The target is a putative quinol monooxygenase from an unclassified Amnibacterium, possibly just one domain of it.

Target sequence: MTSGEAVTLLVTLQAGAGSGNRLRDELATLAALSRADPGCVRYDVLEDLQVRDRFVLWEEWLDEASLVDHNTKPHVARFLEVAAALSAVPMEVQRLRRSA

Starting nanobody, numbered sequentially along the chain: QVQLVESGGGLVQAGGSLRLSCAASESILNLYSVGWFRQAPGPEREFVATIFINVGVAYYRNSVKGRFTISRDNAKNTVYLQMNNMKPEDTAVYYCAASRWMAFSRADNYDYWGQGTQVTVSS

Predicted complex (target, then binder):
Amino acid sequence: MTSGEAVTLLVTLQAGAGSGNRLRDELATLAALSRADPGCVRYDVLEDLQVRDRFVLWEEWLDEASLVDHNTKPHVARFLEVAAALSAVPMEVQRLRRSA
Amino acid sequence: QVQLVESGGGLVQAGGSLRLSCAASESILNLYSVGWFRQAPGPEREFVATIFINVGVAYYRNSVKGRFTISRDNAKNTVYLQMNNMKPEDTAVYYCAASRWMAFSRADNYDYWGQGTQVTVSS
Repeated sequence: MTSGEAVTLLVTLQAGAGSGNRLRDELATLAALSRADPGCVRYDVLEDLQVRDRFVLWEEWLDEASLVDHNTKPHVARFLEVAAALSAVPMEVQRLRRSA
Repeated sequence: QVQLVESGGGLVQAGGSLRLSCAASESILNLYSVGWFRQAPGPEREFVATIFINVGVAYYRNSVKGRFTISRDNAKNTVYLQMNNMKPEDTAVYYCAASRWMAFSRADNYDYWGQGTQVTVSS
């Protein structure tokens, strides 16, 4: 029982009316900075092809400690403030384990 | 292991105000997210608000934006929900919830829960 160390997240965001381009740009900035954080294995911004201005962050972290440290970074705090202003609804986070 | 105790519920007339408190059994600096959910008659707990303790950023259900404010007092290990301009539809049992990692509007992302405090808004 040792394989639970890596952490995978899917984070879903929905921009408010007129905010899609701004949210996309802010997500790109967040991703670029976050890829440099220790323990970041993957940090991808995906766009939903069927729902306008819906985005998914696909994150993978080496371990929970790396994710906790990432969550303390100024670029995360800044993004949380910006996302609160640009989002139609609160973002959702799914914690996942790779099973295949 | 974190215990959360809500207080401040009660009866209020429409248009009135109440402030709920959620006292934690340990420093809230050990928690990433602390929030409020409510359950009206019916099966589902509904997200109200959450605050990220370390950064001070808050998120709200749209129907309470501008009327409710979530805040924290780190020295007292307490999170507050200030509820203004209350409406009969705000009637519910209000629950404080917390997580040691980032959680938003999904109840299943919160690991610790209080026992709830009743809020009743009369017309």

Nothing we discuss here is measured: every structure and every effect on binding is a prediction.

## Round 1: Position 102

We begin in the binder's CDR3. Under M to F at position 102, the interface is predicted to become weaker. Methionine packs against the target's helical L80, whereas the phenylalanine variant finds no reliable binding arrangement. Perhaps this spot suits a flexible chain better than a rigid ring. We keep the starting design as the parent.

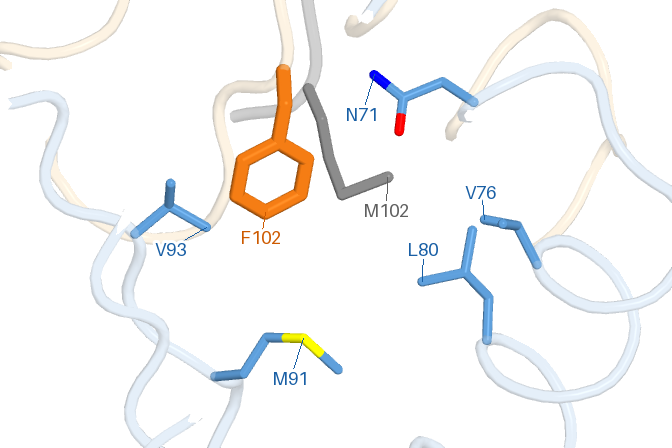
M to F at position 102, laid onto the parent's pose near target N71, L80 and V93, with the old side chain gray, the new one orange and target residues blue. These views use one predicted model apiece and draw its polar contacts as dashes; only those that persist from model to model count as bonds in the text.

## Round 2: Position 59

Y to F at position 59, in CDR2, is worth a look, because it improves predicted binding. Tyrosine hydrogen-bonds to the target backbone at L80 and A84, and rests against A84, P90 and M91. Phenylalanine gives up those bonds and settles against L80, A83, A84 and M91. Meanwhile, binder S105 gains a hydrogen bond to the backbone of target M91.

This greasy patch between helix and loop seems to prefer a plain ring, even at the cost of polar contacts. The variant becomes the parent.

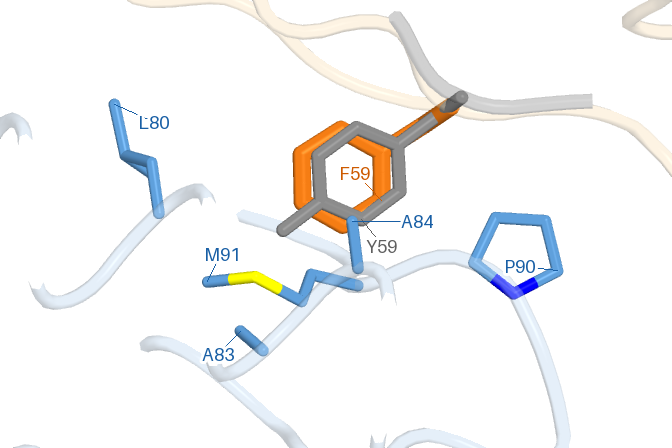
Y to F at position 59, beside target L80, A83, A84, P90 and M91.

## Round 3: Position 106

Following R to K at position 106, in CDR3, the modelled complex is less stable. Arginine lies against E92 on a target strand, while lysine only grazes V93 and Q94. Binder M102 also loses touch with target N71. The charge is unchanged, so the trouble may be where the side chain lands in this parent. We keep arginine.

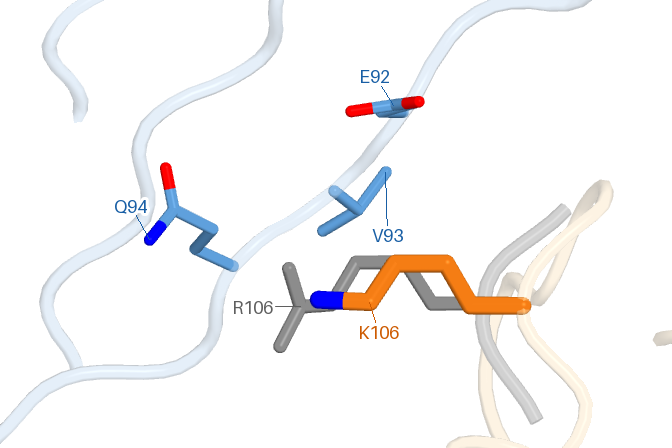
R to K at position 106, near target E92, V93 and Q94.

## Round 4: Positions 32 and 59

Together, Y to L at position 32, in CDR1, and F to Y at position 59 compromise predicted affinity. Leucine still touches target N71 but cannot make tyrosine's hydrogen bond to its backbone. Y59 bonds to the target's L80 backbone and reaches P90, but leaves A83 and M91. Binder W101 also shifts from target V7, E64 and L67 toward V93.

The reversal at 59 agrees with round 2, though we cannot separate the mutations here. Neither is kept.

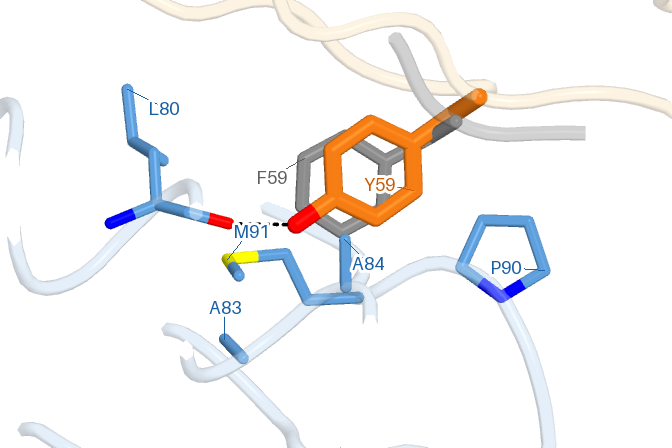
F to Y at position 59, beside target L80, A83, A84, P90 and M91.

## Round 5: Position 105

Under S to F at position 105, in CDR3, we expect a much weaker interface. Serine hydrogen-bonds to the backbone of M91 in the target's loop, and with phenylalanine no convincing complex emerges. A residue this close to the target's main chain probably has little room to grow. Serine stays.

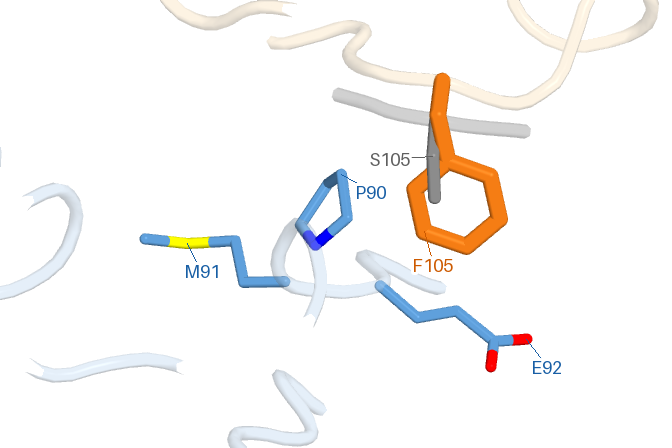
S to F at position 105, next to target P90, M91 and E92.

## Round 6: Position 111

D to E at position 111, also in CDR3, deserves a look, because it hardly moves predicted binding. Aspartate just brushes target R95, and the longer glutamate makes no lasting contact. Elsewhere, binder S105 gains a backbone-to-backbone bond with target M91, and binder W101 leaves target V7. Position 111 appears peripheral, and the parent stands.

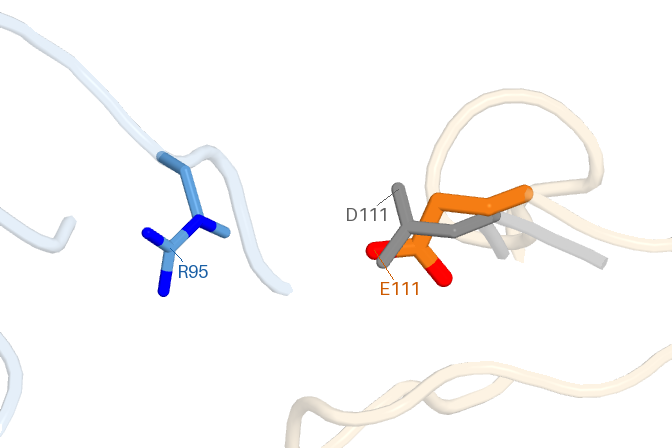
D to E at position 111, near target R95.

## Round 7: Positions 59 and 105

Following F to W at position 59 and S to Y at position 105, the computed complex is far less stable. The parent's ring fits against target L80, A83, A84 and M91, and its serine bonds to the M91 backbone. With both enlarged, the binder has no dependable placement.

Round 5 suggests that bulk at 105 could suffice for this, so we cannot judge tryptophan alone. We discard both mutations.

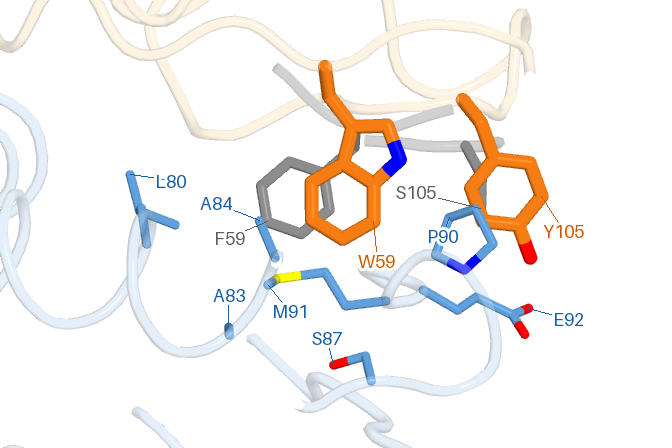
F to W at position 59 and S to Y at position 105, around target L80, A84, P90 and M91.

## Round 8: Position 101

The W to E mutation at position 101, in CDR3, boosts predicted affinity. Tryptophan lies across target V7, E64, L67 and R95, and hydrogen-bonds to E64. Glutamate gives all that up and sits near E64, whose matching charge should repel it.

Those contacts do not explain the gain. Binder S105 does acquire a backbone-to-backbone bond with target M91, but that also appears in round 6 without benefit. We carry E101 forward.

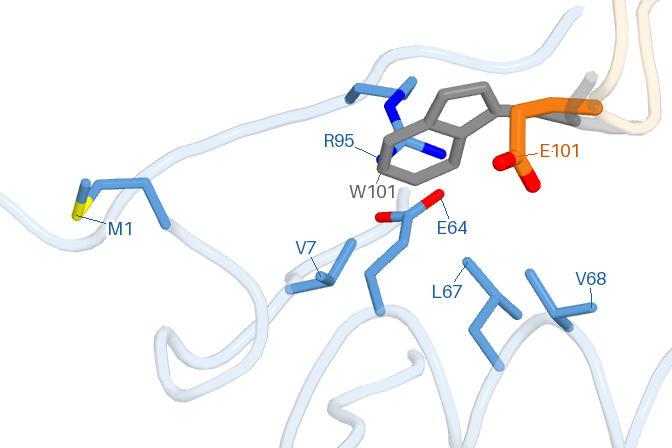
W to E at position 101, among target V7, E64, L67 and R95.

## Round 9: Position 102 again

Under M to F at position 102, this parent's predicted interface becomes much weaker. Methionine now touches both N71 and L80 on the target, and phenylalanine again leaves the docking uncertain. Seeing this in different parents supports the idea that the ring fits poorly. Methionine remains.

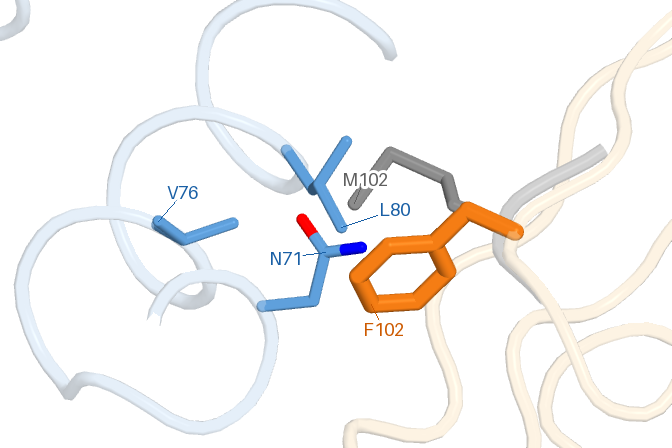
M to F at position 102, near target N71, V76 and L80.

## Round 10: Position 109

N to K at position 109, in CDR3, merits attention, because it severely impairs predicted binding. Asparagine hydrogen-bonds to the backbone of V93, on the target strand. The lysine variant yields no trustworthy pose, so we cannot see what it touches. In this parent, the swap may disturb how the loop meets the strand. We leave it behind.

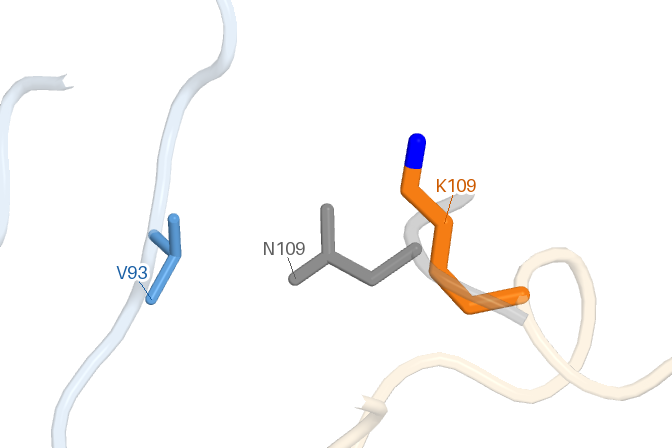
N to K at position 109, beside target V93.

## Round 11: Positions 57 and 104

Following V to F at position 57, in CDR2, and F to E at position 104, in CDR3, the modelled complex is much less stable. V57 sits against the target helix at L80 and E81, and F104 covers L80, M91 and V93. The variant has no well-defined bound position.

Burying a charge among hydrophobic residues is usually costly, and a ring at 57 might crowd the helix. Either could be responsible, and we keep neither.

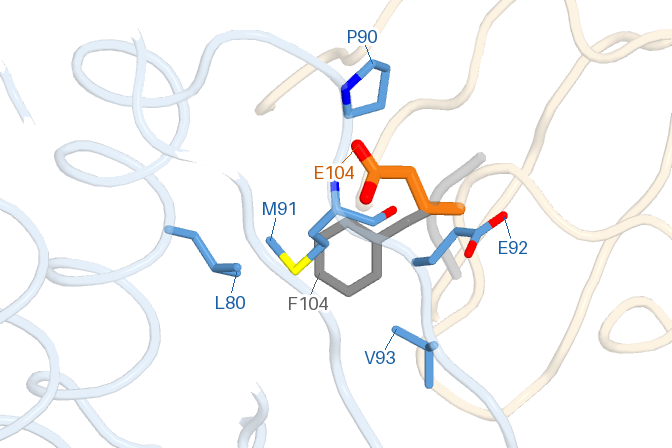
F to E at position 104, facing target L80, M91 and V93.

## Round 12: Position 106 again

The R to K mutation at position 106 compromises computed affinity in this parent too. Once more, contact with target E92 gives way to a faint touch on V93 and Q94. Binder S105 also loses its backbone-to-backbone bond with target M91. Lysine again seems poorly placed, and the parent is unchanged.

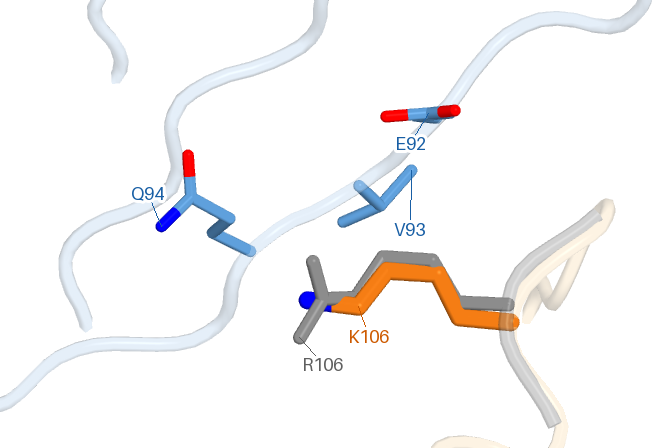
R to K at position 106, alongside target E92, V93 and Q94.

## Round 13: Positions 52 and 106

Under F to I at position 52, in CDR2, together with R to K at position 106, the interface is predicted to become stronger. Isoleucine keeps phenylalanine's contact with target L80, and this time lysine stays against E92. Binder F59 picks up target P90, although S105 loses its hydrogen bonds to M91.

Only position 52 differs from the round 12 variant. The smaller residue may let the binder settle so that lysine reaches E92, but we never see I52 without K106. Both go forward.

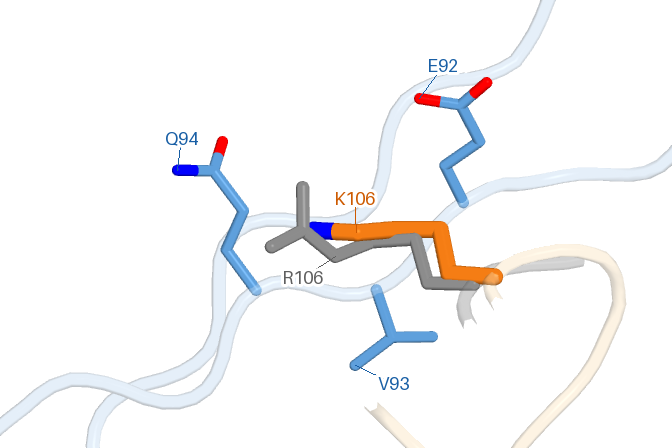
R to K at position 106, with target E92, V93 and Q94.

## Round 14: Position 109 again

N to K at position 109 is worth a fresh look, because here it improves predicted binding. In this parent, asparagine only skims target V93, whereas lysine hydrogen-bonds to its backbone. Binder I52 loses contact with target L80.

Compare round 10, where asparagine already makes that bond. With positions 52 and 106 changed, the longer side chain may restore a link that has slipped. This becomes the parent.

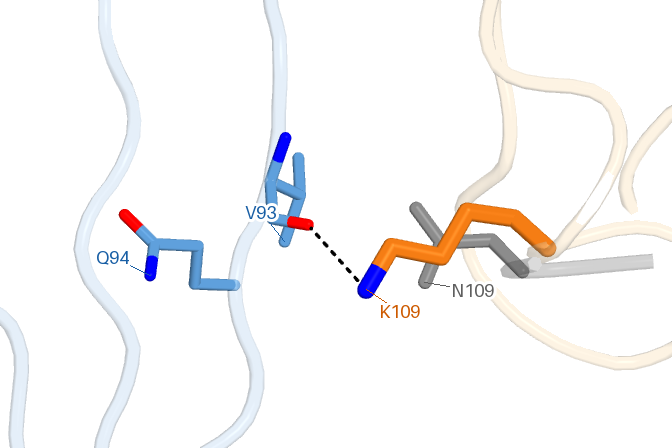
N to K at position 109, near target V93 and Q94.

## Round 15: Positions 59 and 109

Following F to Y at position 59 and K to N at position 109, the predicted complex is less stable. Tyrosine bonds to the target's L80 backbone but gives up A83 and M91. Asparagine keeps the bond to target V93 and adds packing and a hydrogen bond with R95. Elsewhere, binder Y32 gains target N71, while V57 loses L80 and M102 loses V93.

Extra hydrogen bonds apparently fail to offset the lost hydrophobic packing, though we cannot divide the blame. Both mutations are dropped.

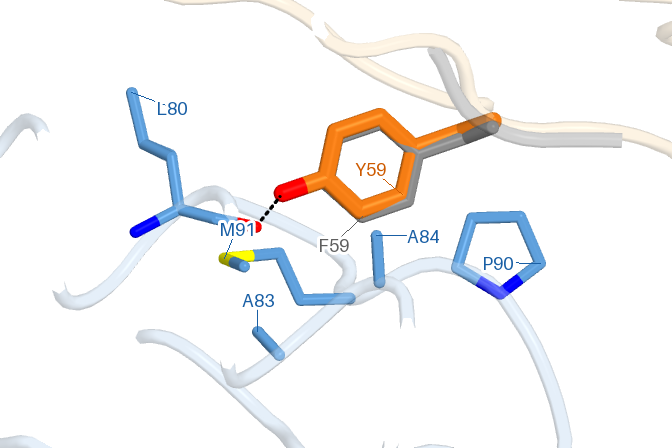
F to Y at position 59, against target L80, A83, A84, P90 and M91.

## Round 16: Position 104

The F to L mutation at position 104 compromises expected affinity. Phenylalanine spans target L80, M91 and V93, while leucine reaches only P90 and M91. Binder F59 loses M91, and K109 loses its bond to V93. New contacts from binder Y32 and M102, to target N71 and L80 respectively, do not compensate. Leucine is probably too small to bridge helix and strand, so F104 stays.

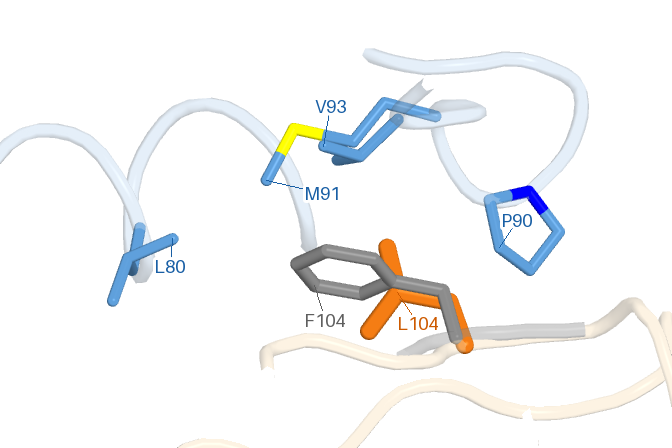
F to L at position 104, among target L80, P90, M91 and V93.

## What this target wants

Our best design is the one from round 14, carrying I52, F59, E101, K106 and K109. It is predicted to bind far better than the start, with a confidently modelled interface.

Final sequence: QVQLVESGGGLVQAGGSLRLSCAASESILNLYSVGWFRQAPGPEREFVATIIINVGVAFYRNSVKGRFTISRDNAKNTVYLQMNNMKPEDTAVYYCAASREMAFSKADKYDYWGQGTQVTVSS

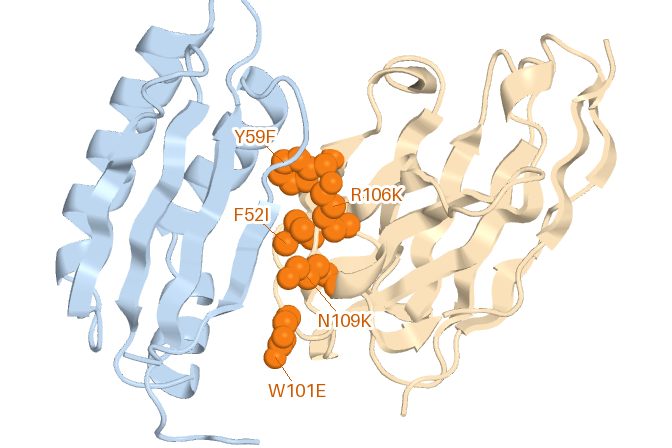
The whole final complex, with the target pale blue, the binder pale orange and side chains that differ from the start as orange spheres.

The predictions favor a hydrophobic center. Binder F59 covers target A83, A84, P90 and M91, and F104 spans L80, M91 and V93. Flexible M102 reaches L9, L67 and V93, while a small serine at 105 fits beside P90. Binder V55 and V57 line the target helix, framework F47 touches P90, and N62 bonds to the A88 backbone, though none of these is tested alone.

Along the target strand, the predictions favor complementary polar side chains. In the final model, binder E101 forms a salt bridge with R95, K106 forms one with E92, and K109 bonds to the V93 backbone. Both lysines depend on context, and help only in designs that also carry I52.

The predictions argue against rings at 102 or 105, a hydroxyl on the ring at 59, and a smaller residue at 104. Above all, they favor preserving the hydrophobic packing and judging each polar mutation in the parent that will carry it.